Antibody Fv variants against the SCP2 domain of hydroxysteroid dehydrogenase-like protein 2

The target was the SCP2 domain of hydroxysteroid dehydrogenase-like protein 2 from Xenopus laevis.

Target sequence, whose residues carry no prefix: ASPLQETFKAIERSVNEEAVKSTQGIYQFVLSGEESGNWFLDLKNDKGGVGKGEPSTKADVVMSMDSGDFIKMFAGKMKPTMAFMSGKLKIKGDMGLALKLEKILGQMN

Starting Fv, numbered sequentially along its heavy (H:) and light (L:) chains: VH: EVQLVQSGAEVKKPGSSVKVSCKASGGTSRNYFISWVRQAPGQGLEWMGAILLGFDWLNYAQKFQGRVTITADESTSTAYMELSSLRSEDTAVYYCARLDKEGTVQDYWGQGTLVTVSS VL: NFMLTQPHSVSESPGKTVTISCTRSSGSISSDDVQWYQQRPGSAPTTVIYENNKRPSGVPDRFSGSIDSSSNSASLTISGLKTEDEADYYCQSVDSDVDELVFGGGTKLTVL

The predicted pose of the binder on its target:
Amino acid sequence: ASPLQETFKAIERSVNEEAVKSTQGIYQFVLSGEESGNWFLDLKNDKGGVGKGEPSTKADVVMSMDSGDFIKMFAGKMKPTMAFMSGKLKIKGDMGLALKLEKILGQMN
Amino acid sequence: EVQLVQSGAEVKKPGSSVKVSCKASGGTSRNYFISWVRQAPGQGLEWMGAILLGFDWLNYAQKFQGRVTITADESTSTAYMELSSLRSEDTAVYYCARLDKEGTVQDYWGQGTLVTVSS
Amino acid sequence: NFMLTQPHSVSESPGKTVTISCTRSSGSISSDDVQWYQQRPGSAPTTVIYENNKRPSGVPDRFSGSIDSSSNSASLTISGLKTEDEADYYCQSVDSDVDELVFGGGTKLTVL
Repeated sequence: ASPLQETFKAIERSVNEEAVKSTQGIYQFVLSGEESGNWFLDLKNDKGGVGKGEPSTKADVVMSMDSGDFIKMFAGKMKPTMAFMSGKLKIKGDMGLALKLEKILGQMN
Repeated sequence: EVQLVQSGAEVKKPGSSVKVSCKASGGTSRNYFISWVRQAPGQGLEWMGAILLGFDWLNYAQKFQGRVTITADESTSTAYMELSSLRSEDTAVYYCARLDKEGTVQDYWGQGTLVTVSS
Repeated sequence: NFMLTQPHSVSESPGKTVTISCTRSSGSISSDDVQWYQQRPGSAPTTVIYENNKRPSGVPDRFSGSIDSSSNSASLTISGLKTEDEADYYCQSVDSDVDELVFGGGTKLTVL
């Protein structure tokens, strides 16, 4: 599996009912660069989930960034707040939801 | 339209502290960054730190770590910057700025607050 | 930590074009967005370029920004210079390794 696919597998393992209850948000990821594509993380409906493409209902936040930077960020090598301030991460919608994602997903390794 | 209004000029003695306020009005965003930037007379801009309103995030420039405290009161939409152990080289105009990376906007700066440190 | 180095001053005649450089001392200029600010005497800074090459509403299109990876620098170019462009100009980026915003030293533009 590609590094990006491994990253989303790790995100999926972090999805649980507690994360859904505490977050109540749907994320759309729009990734560019080496592994471009759209992915979603549903922490709002049912037991949550991860998928490629678009969520079934409108996302609360759209996060756009280079796929390599995305992988670094979720590996803990880049803080979302600083990625946002530096322009590596673009956010449309609920910025607070986007920036607390690091804490919600915790230790992915 | 977002406006940032800062507290008035202050004259301080060395060793004391100053607390500058920055009240935001207008706009609809619940979460935005407020940066604090200072400028000594005839000098360039120097970043001091930033706070994200509506979220538990705060960061200080290393140069000011231990002397600067940045806080916010969300109910009044006011950010504060307190600088302690003042010295003459802290004489500067202190600006707050709203950092907004969506659309057109890093264009919301307060009018500046002159802090003069003299004996 | 990196520094952003700007020429101390530049000057040019009305109607001409000036370019102000902003060179990053370590790491790639392309890694982090560059903003440019204009500060007229006695006033707070205002943004003239964000995200390397974008203009806020109200900023004339004679202001442009660019990045050059080979020289590891950003540039602010002002064409059709007007006397009202006389100001100090600062570049700014983010140092993600130490979580700080970094400003260049500033450039005084004189329009003669």

The structures and binding outcomes here are all predictions, with no measurements behind them.

The first variant, H:Phe33→Met/H:Lys101→Asn, left predicted affinity about level with the start. In CDR-H1, methionine kept the ring's contacts with Phe84 and Met85 but exchanged Met95 and Leu99 for Thr81. In CDR-H3, asparagine hydrogen-bonded to the backbone of Phe84, Leu89 and Ile91, where lysine had bonded to that of Met85. New polar contacts may have offset lost hydrophobic packing.

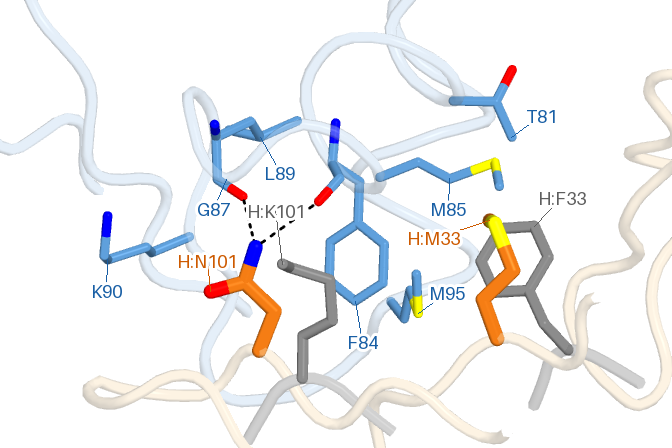
H:Phe33→Met/H:Lys101→Asn, with old side chains gray, new ones orange, and target residues including Phe84, Met85 and Leu89 blue. The close-ups each come from a single predicted structure, whose polar contacts are dashed; the text goes by what most predictions agree on, which may be fewer bonds.

The calculation was similarly indifferent to H:Trp57→Tyr/H:Lys101→Val. The smaller ring in CDR-H2 still lay against Thr81 and Met82, but lost Met85 and the hydrogen bond to Thr81. Valine also let go of Met85, keeping Phe84 and reaching Met95.

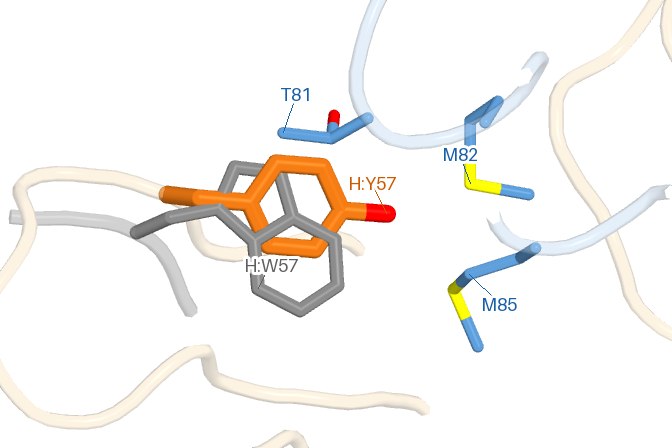
H:Trp57→Tyr beside target Thr81, Met82 and Met85.

H:Lys101→Leu/H:Glu102→Arg was predicted to bind about as tightly as the start. The pose shifted, and leucine touched only Met85. Whereas glutamate had rested against Lys92, arginine hydrogen-bonded to the backbone of Phe84 and Met85. It also brought positive charge close to Lys90, which may have cancelled any benefit.

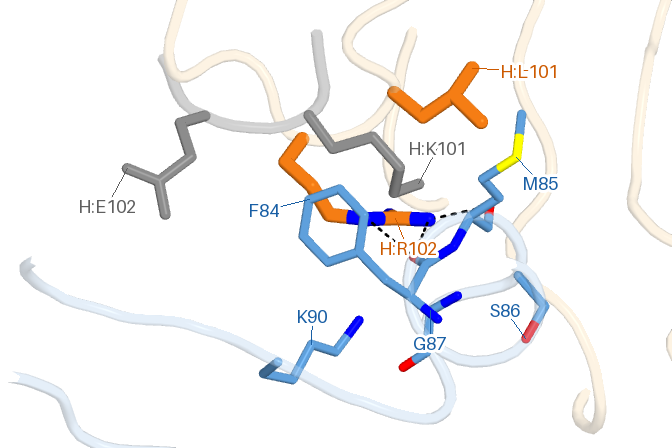
H:Lys101→Leu/H:Glu102→Arg near target Phe84, Met85 and Lys90, with the old binder laid onto the new pose.

With H:Lys101→Leu/H:Glu102→Tyr, predicted affinity was probably lower, and the start remained the running best. Leucine met Phe84 and Met95 but lacked lysine's bond to Met85, while tyrosine left Lys92 for Met95 and a hydrogen bond to the Gly93 backbone. Elsewhere, L:Asp33 lost its salt bridge to Lys90. These exchanges offered no clear explanation.

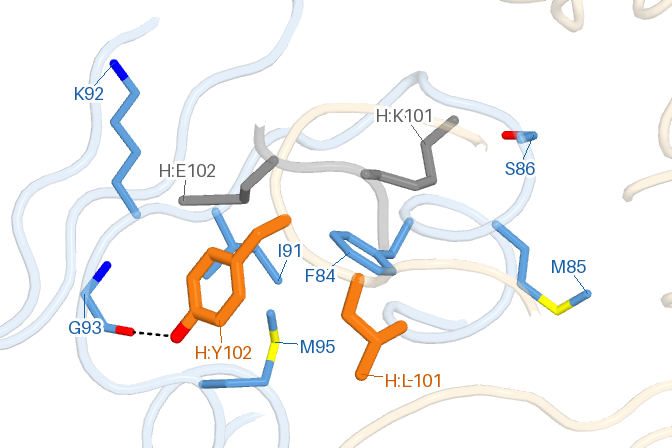
H:Lys101→Leu/H:Glu102→Tyr with target Phe84, Lys92, Gly93 and Met95.

H:Phe33→Ile/L:Glu51→Met was favored by the calculation and became the running best. Isoleucine held Phe84 and Met85 without extending to Met95 and Leu99. In CDR-L2, methionine settled against Lys90, which glutamate had only grazed, although the salt bridge from L:Asp33 to that lysine disappeared. A compact side chain may have fitted better at H:33, or methionine may have suited lysine's hydrocarbon stem; neither substitution was tested alone.

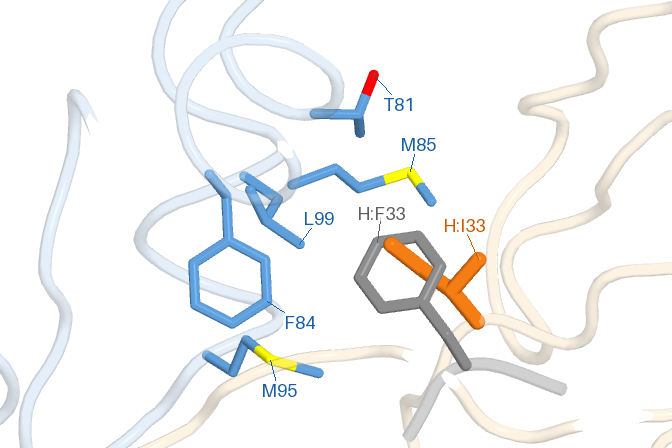
H:Phe33→Ile with target Phe84, Met85, Met95 and Leu99.

On that background, H:Ile33→Phe/H:Lys101→Ile was predicted to weaken binding and was dropped. The restored ring added Thr81 to its contacts, while isoleucine at H:101 touched only Met95, giving up lysine's packing and hydrogen bond at Met85. H:Leu52 also lost Leu99. The result was consistent with a preference for isoleucine over phenylalanine at H:33, but the CDR-H3 change could equally have been responsible.

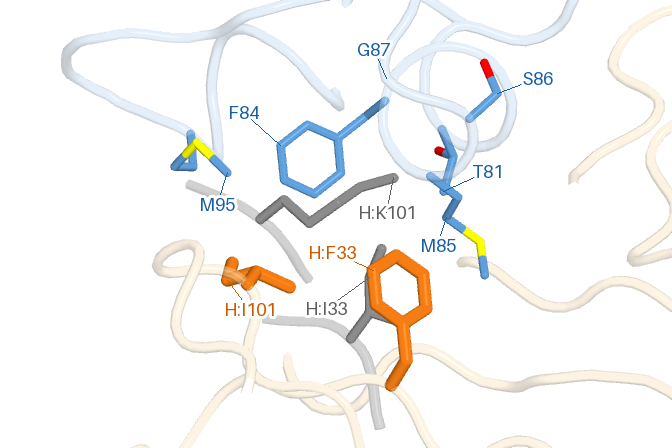
H:Ile33→Phe/H:Lys101→Ile beside target Thr81, Phe84, Met85 and Met95.

Next came H:Lys101→Leu/L:Ser96→Thr, which was predicted to bind more tightly, and both substitutions were carried forward. Leucine traded Met85 for Phe84, Met95 and Leu99, a nonpolar cluster well matched to its side chain. In CDR-L3, serine had merely brushed Ser86 and Lys88. Threonine, which offers a methyl group as well as a hydroxyl, packed against Met78 and Met82 and hydrogen-bonded to Lys88. Leucine had brought no gain in its earlier pairings, so the benefit may have come from threonine or depended on leucine's neighbors.

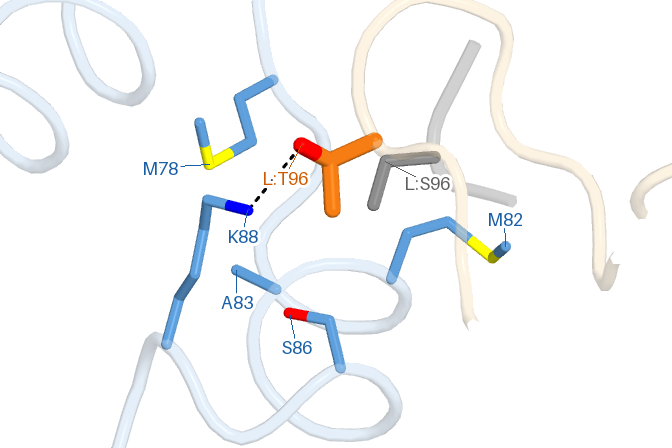
L:Ser96→Thr among target Met78, Met82, Ser86 and Lys88.

L:Asp32→Thr/L:Val94→Ser was predicted to destabilize the complex greatly. Threonine in CDR-L1 still touched Ser86 and Lys88 but, being uncharged, could not keep aspartate's salt bridge to that lysine. Serine in CDR-L3 retained Ser86 and lost valine's contact with Met85. Removing a charge pair and a hydrophobic contact together plausibly explained the size of the drop.

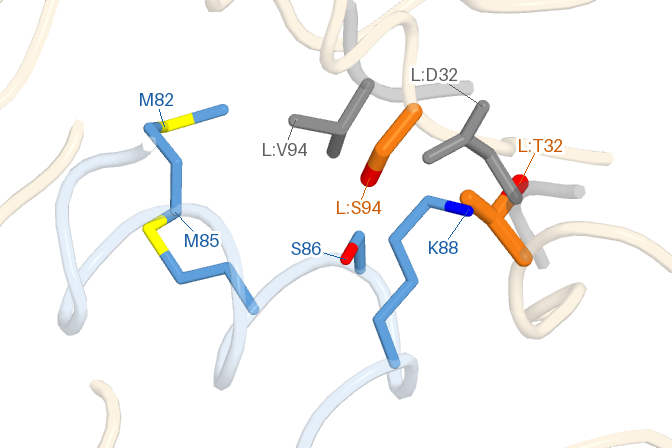
L:Asp32→Thr/L:Val94→Ser with target Met85, Ser86 and Lys88.

The substitutions H:Leu101→Phe/L:Leu101→Tyr made little difference to predicted affinity, so both leucines stayed. Phenylalanine met the same Phe84, Met95 and Leu99, and tyrosine in CDR-L3 the same Met85. The larger rings found no new partners, suggesting that leucine already covered these surfaces adequately.

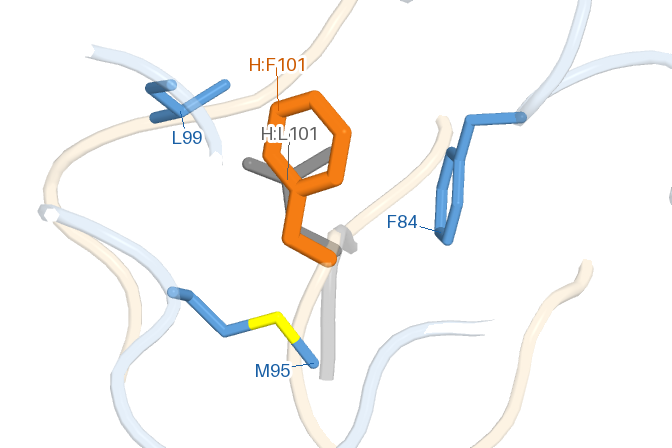
H:Leu101→Phe against target Phe84, Met95 and Leu99.

H:Ile33→Tyr alone was neither favored nor disfavored by the calculation. In the running best, isoleucine now touched only Met85; tyrosine added Thr81 and Phe84 and hydrogen-bonded to the Thr81 backbone. The cost of taking a hydroxyl out of water may have absorbed the gain, and isoleucine was retained.

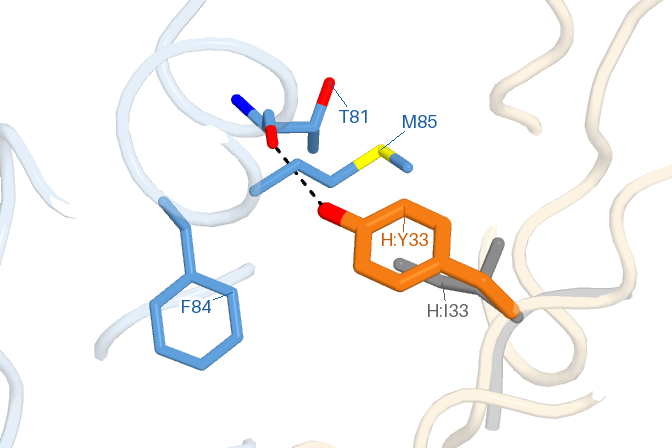
H:Ile33→Tyr beside target Thr81, Phe84 and Met85.

The variant L:Asp32→Thr/L:Thr96→Ile was predicted to bind slightly more weakly and was set aside. Isoleucine preserved the packing against Met78 and Met82, but Lys88 lost both the salt bridge from L:32 and the hydrogen bond from L:96. The same L:Asp32→Thr had accompanied a far larger drop when paired with L:Val94→Ser, which pointed to the valine as important without proving it.

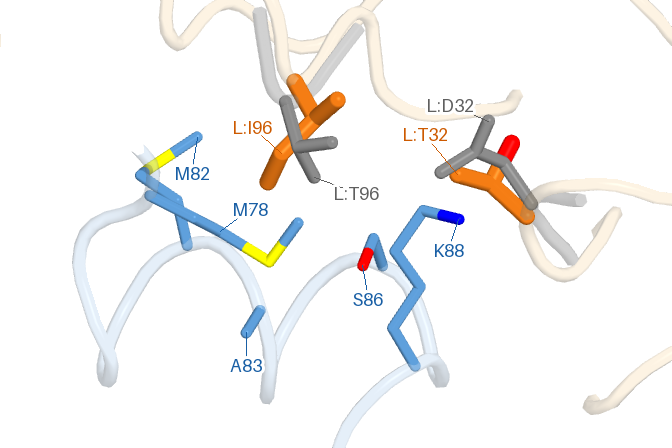
L:Asp32→Thr/L:Thr96→Ile with target Met78, Met82, Ser86 and Lys88.

For H:Val105→Lys, predicted affinity was slightly higher, making this the running best. Valine in CDR-H3 had made no lasting contact, whereas lysine lay against Phe84 and hydrogen-bonded to its backbone. Its length and terminal amine probably accounted for the small gain, which came despite the loss of a salt bridge between H:Asp56 and target Lys103.

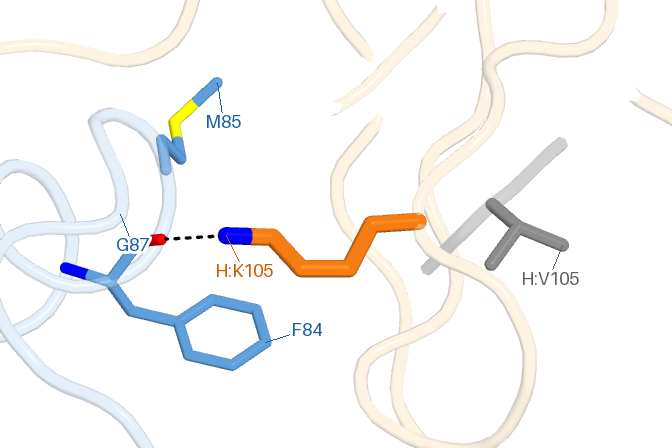
H:Val105→Lys near target Phe84, Met85 and Gly87.

H:Asp107→Trp, also in CDR-H3, left the predicted stability of the complex essentially unchanged and was not kept. Tryptophan reached Met85, where aspartate had had no regular partner. Meanwhile H:Trp57 exchanged Thr81 and Met82 for target Leu99 and Lys100, so packing seemed mainly to have been redistributed.

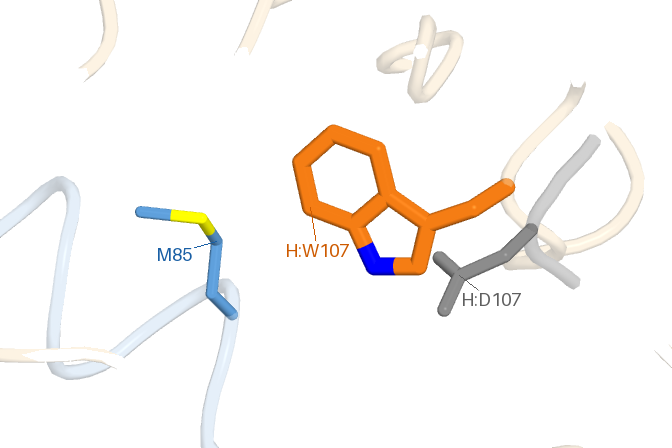
H:Asp107→Trp beside target Met85.

The charge reversal H:Glu102→Lys was predicted neither to strengthen nor to weaken binding, and glutamate stayed. Both side chains rested against Met95, suggesting that charge mattered little to this contact. Salt bridges appeared from H:Asp56 to Lys103 and from L:Asp99 to Lys79, while H:Phe55 lost Leu99.

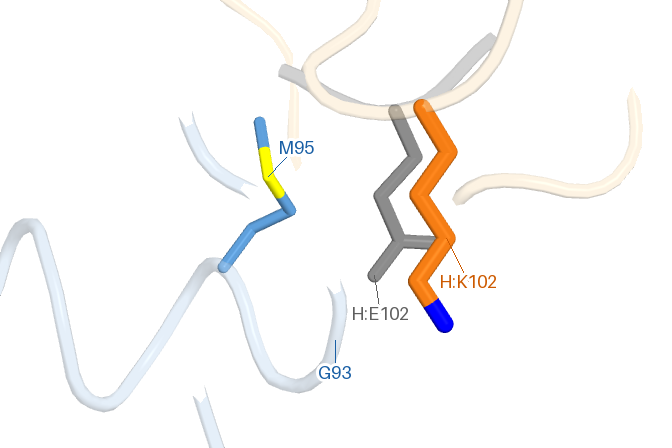
H:Glu102→Lys with target Gly93 and Met95.

The best design overall carried H:Phe33→Ile/H:Lys101→Leu/H:Val105→Lys/L:Glu51→Met/L:Ser96→Thr. It was predicted to bind far more tightly than the start, and its interface was modelled with confidence.

Final Fv: VH: EVQLVQSGAEVKKPGSSVKVSCKASGGTSRNYIISWVRQAPGQGLEWMGAILLGFDWLNYAQKFQGRVTITADESTSTAYMELSSLRSEDTAVYYCARLDLEGTKQDYWGQGTLVTVSS VL: NFMLTQPHSVSESPGKTVTISCTRSSGSISSDDVQWYQQRPGSAPTTVIYMNNKRPSGVPDRFSGSIDSSSNSASLTISGLKTEDEADYYCQSVDTDVDELVFGGGTKLTVL

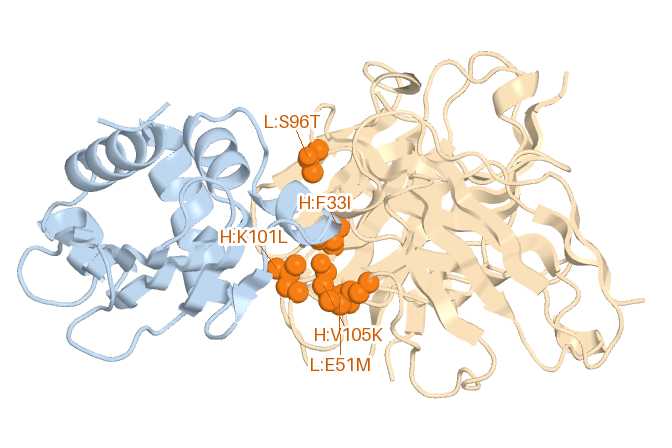
The whole final complex, with the target pale blue, the binder pale orange and side chains that differ from the start as orange spheres.

Taken together, the predictions favored nonpolar cover for this target's methionine-rich helical surface. H:Ile33, L:Val94 and L:Leu101 gathered around Met85, and H:Leu101 spanned Phe84, Met95 and Leu99. H:Leu52 and H:Phe55 also met Leu99, while H:Trp57 covered Thr81 and Met82. Medium-sized aliphatic side chains sufficed at H:33, H:101 and L:101, where aromatic replacements brought no predicted advantage. The role of L:Met51 remained uncertain, since its contact with Lys90 did not persist.

Beside that surface, the calculation favored polar partners for Lys88, namely a carboxylate at L:32 and a threonine at L:96 that could also touch Met78. It slightly preferred a lysine at H:105, long enough to reach the Phe84 backbone. The changes to avoid were those that stripped Lys88 of its polar partners, above all when the valine at L:94 also gave way to a small polar residue. Extra bulk or additional hydrogen bonds did not by themselves ensure higher predicted affinity.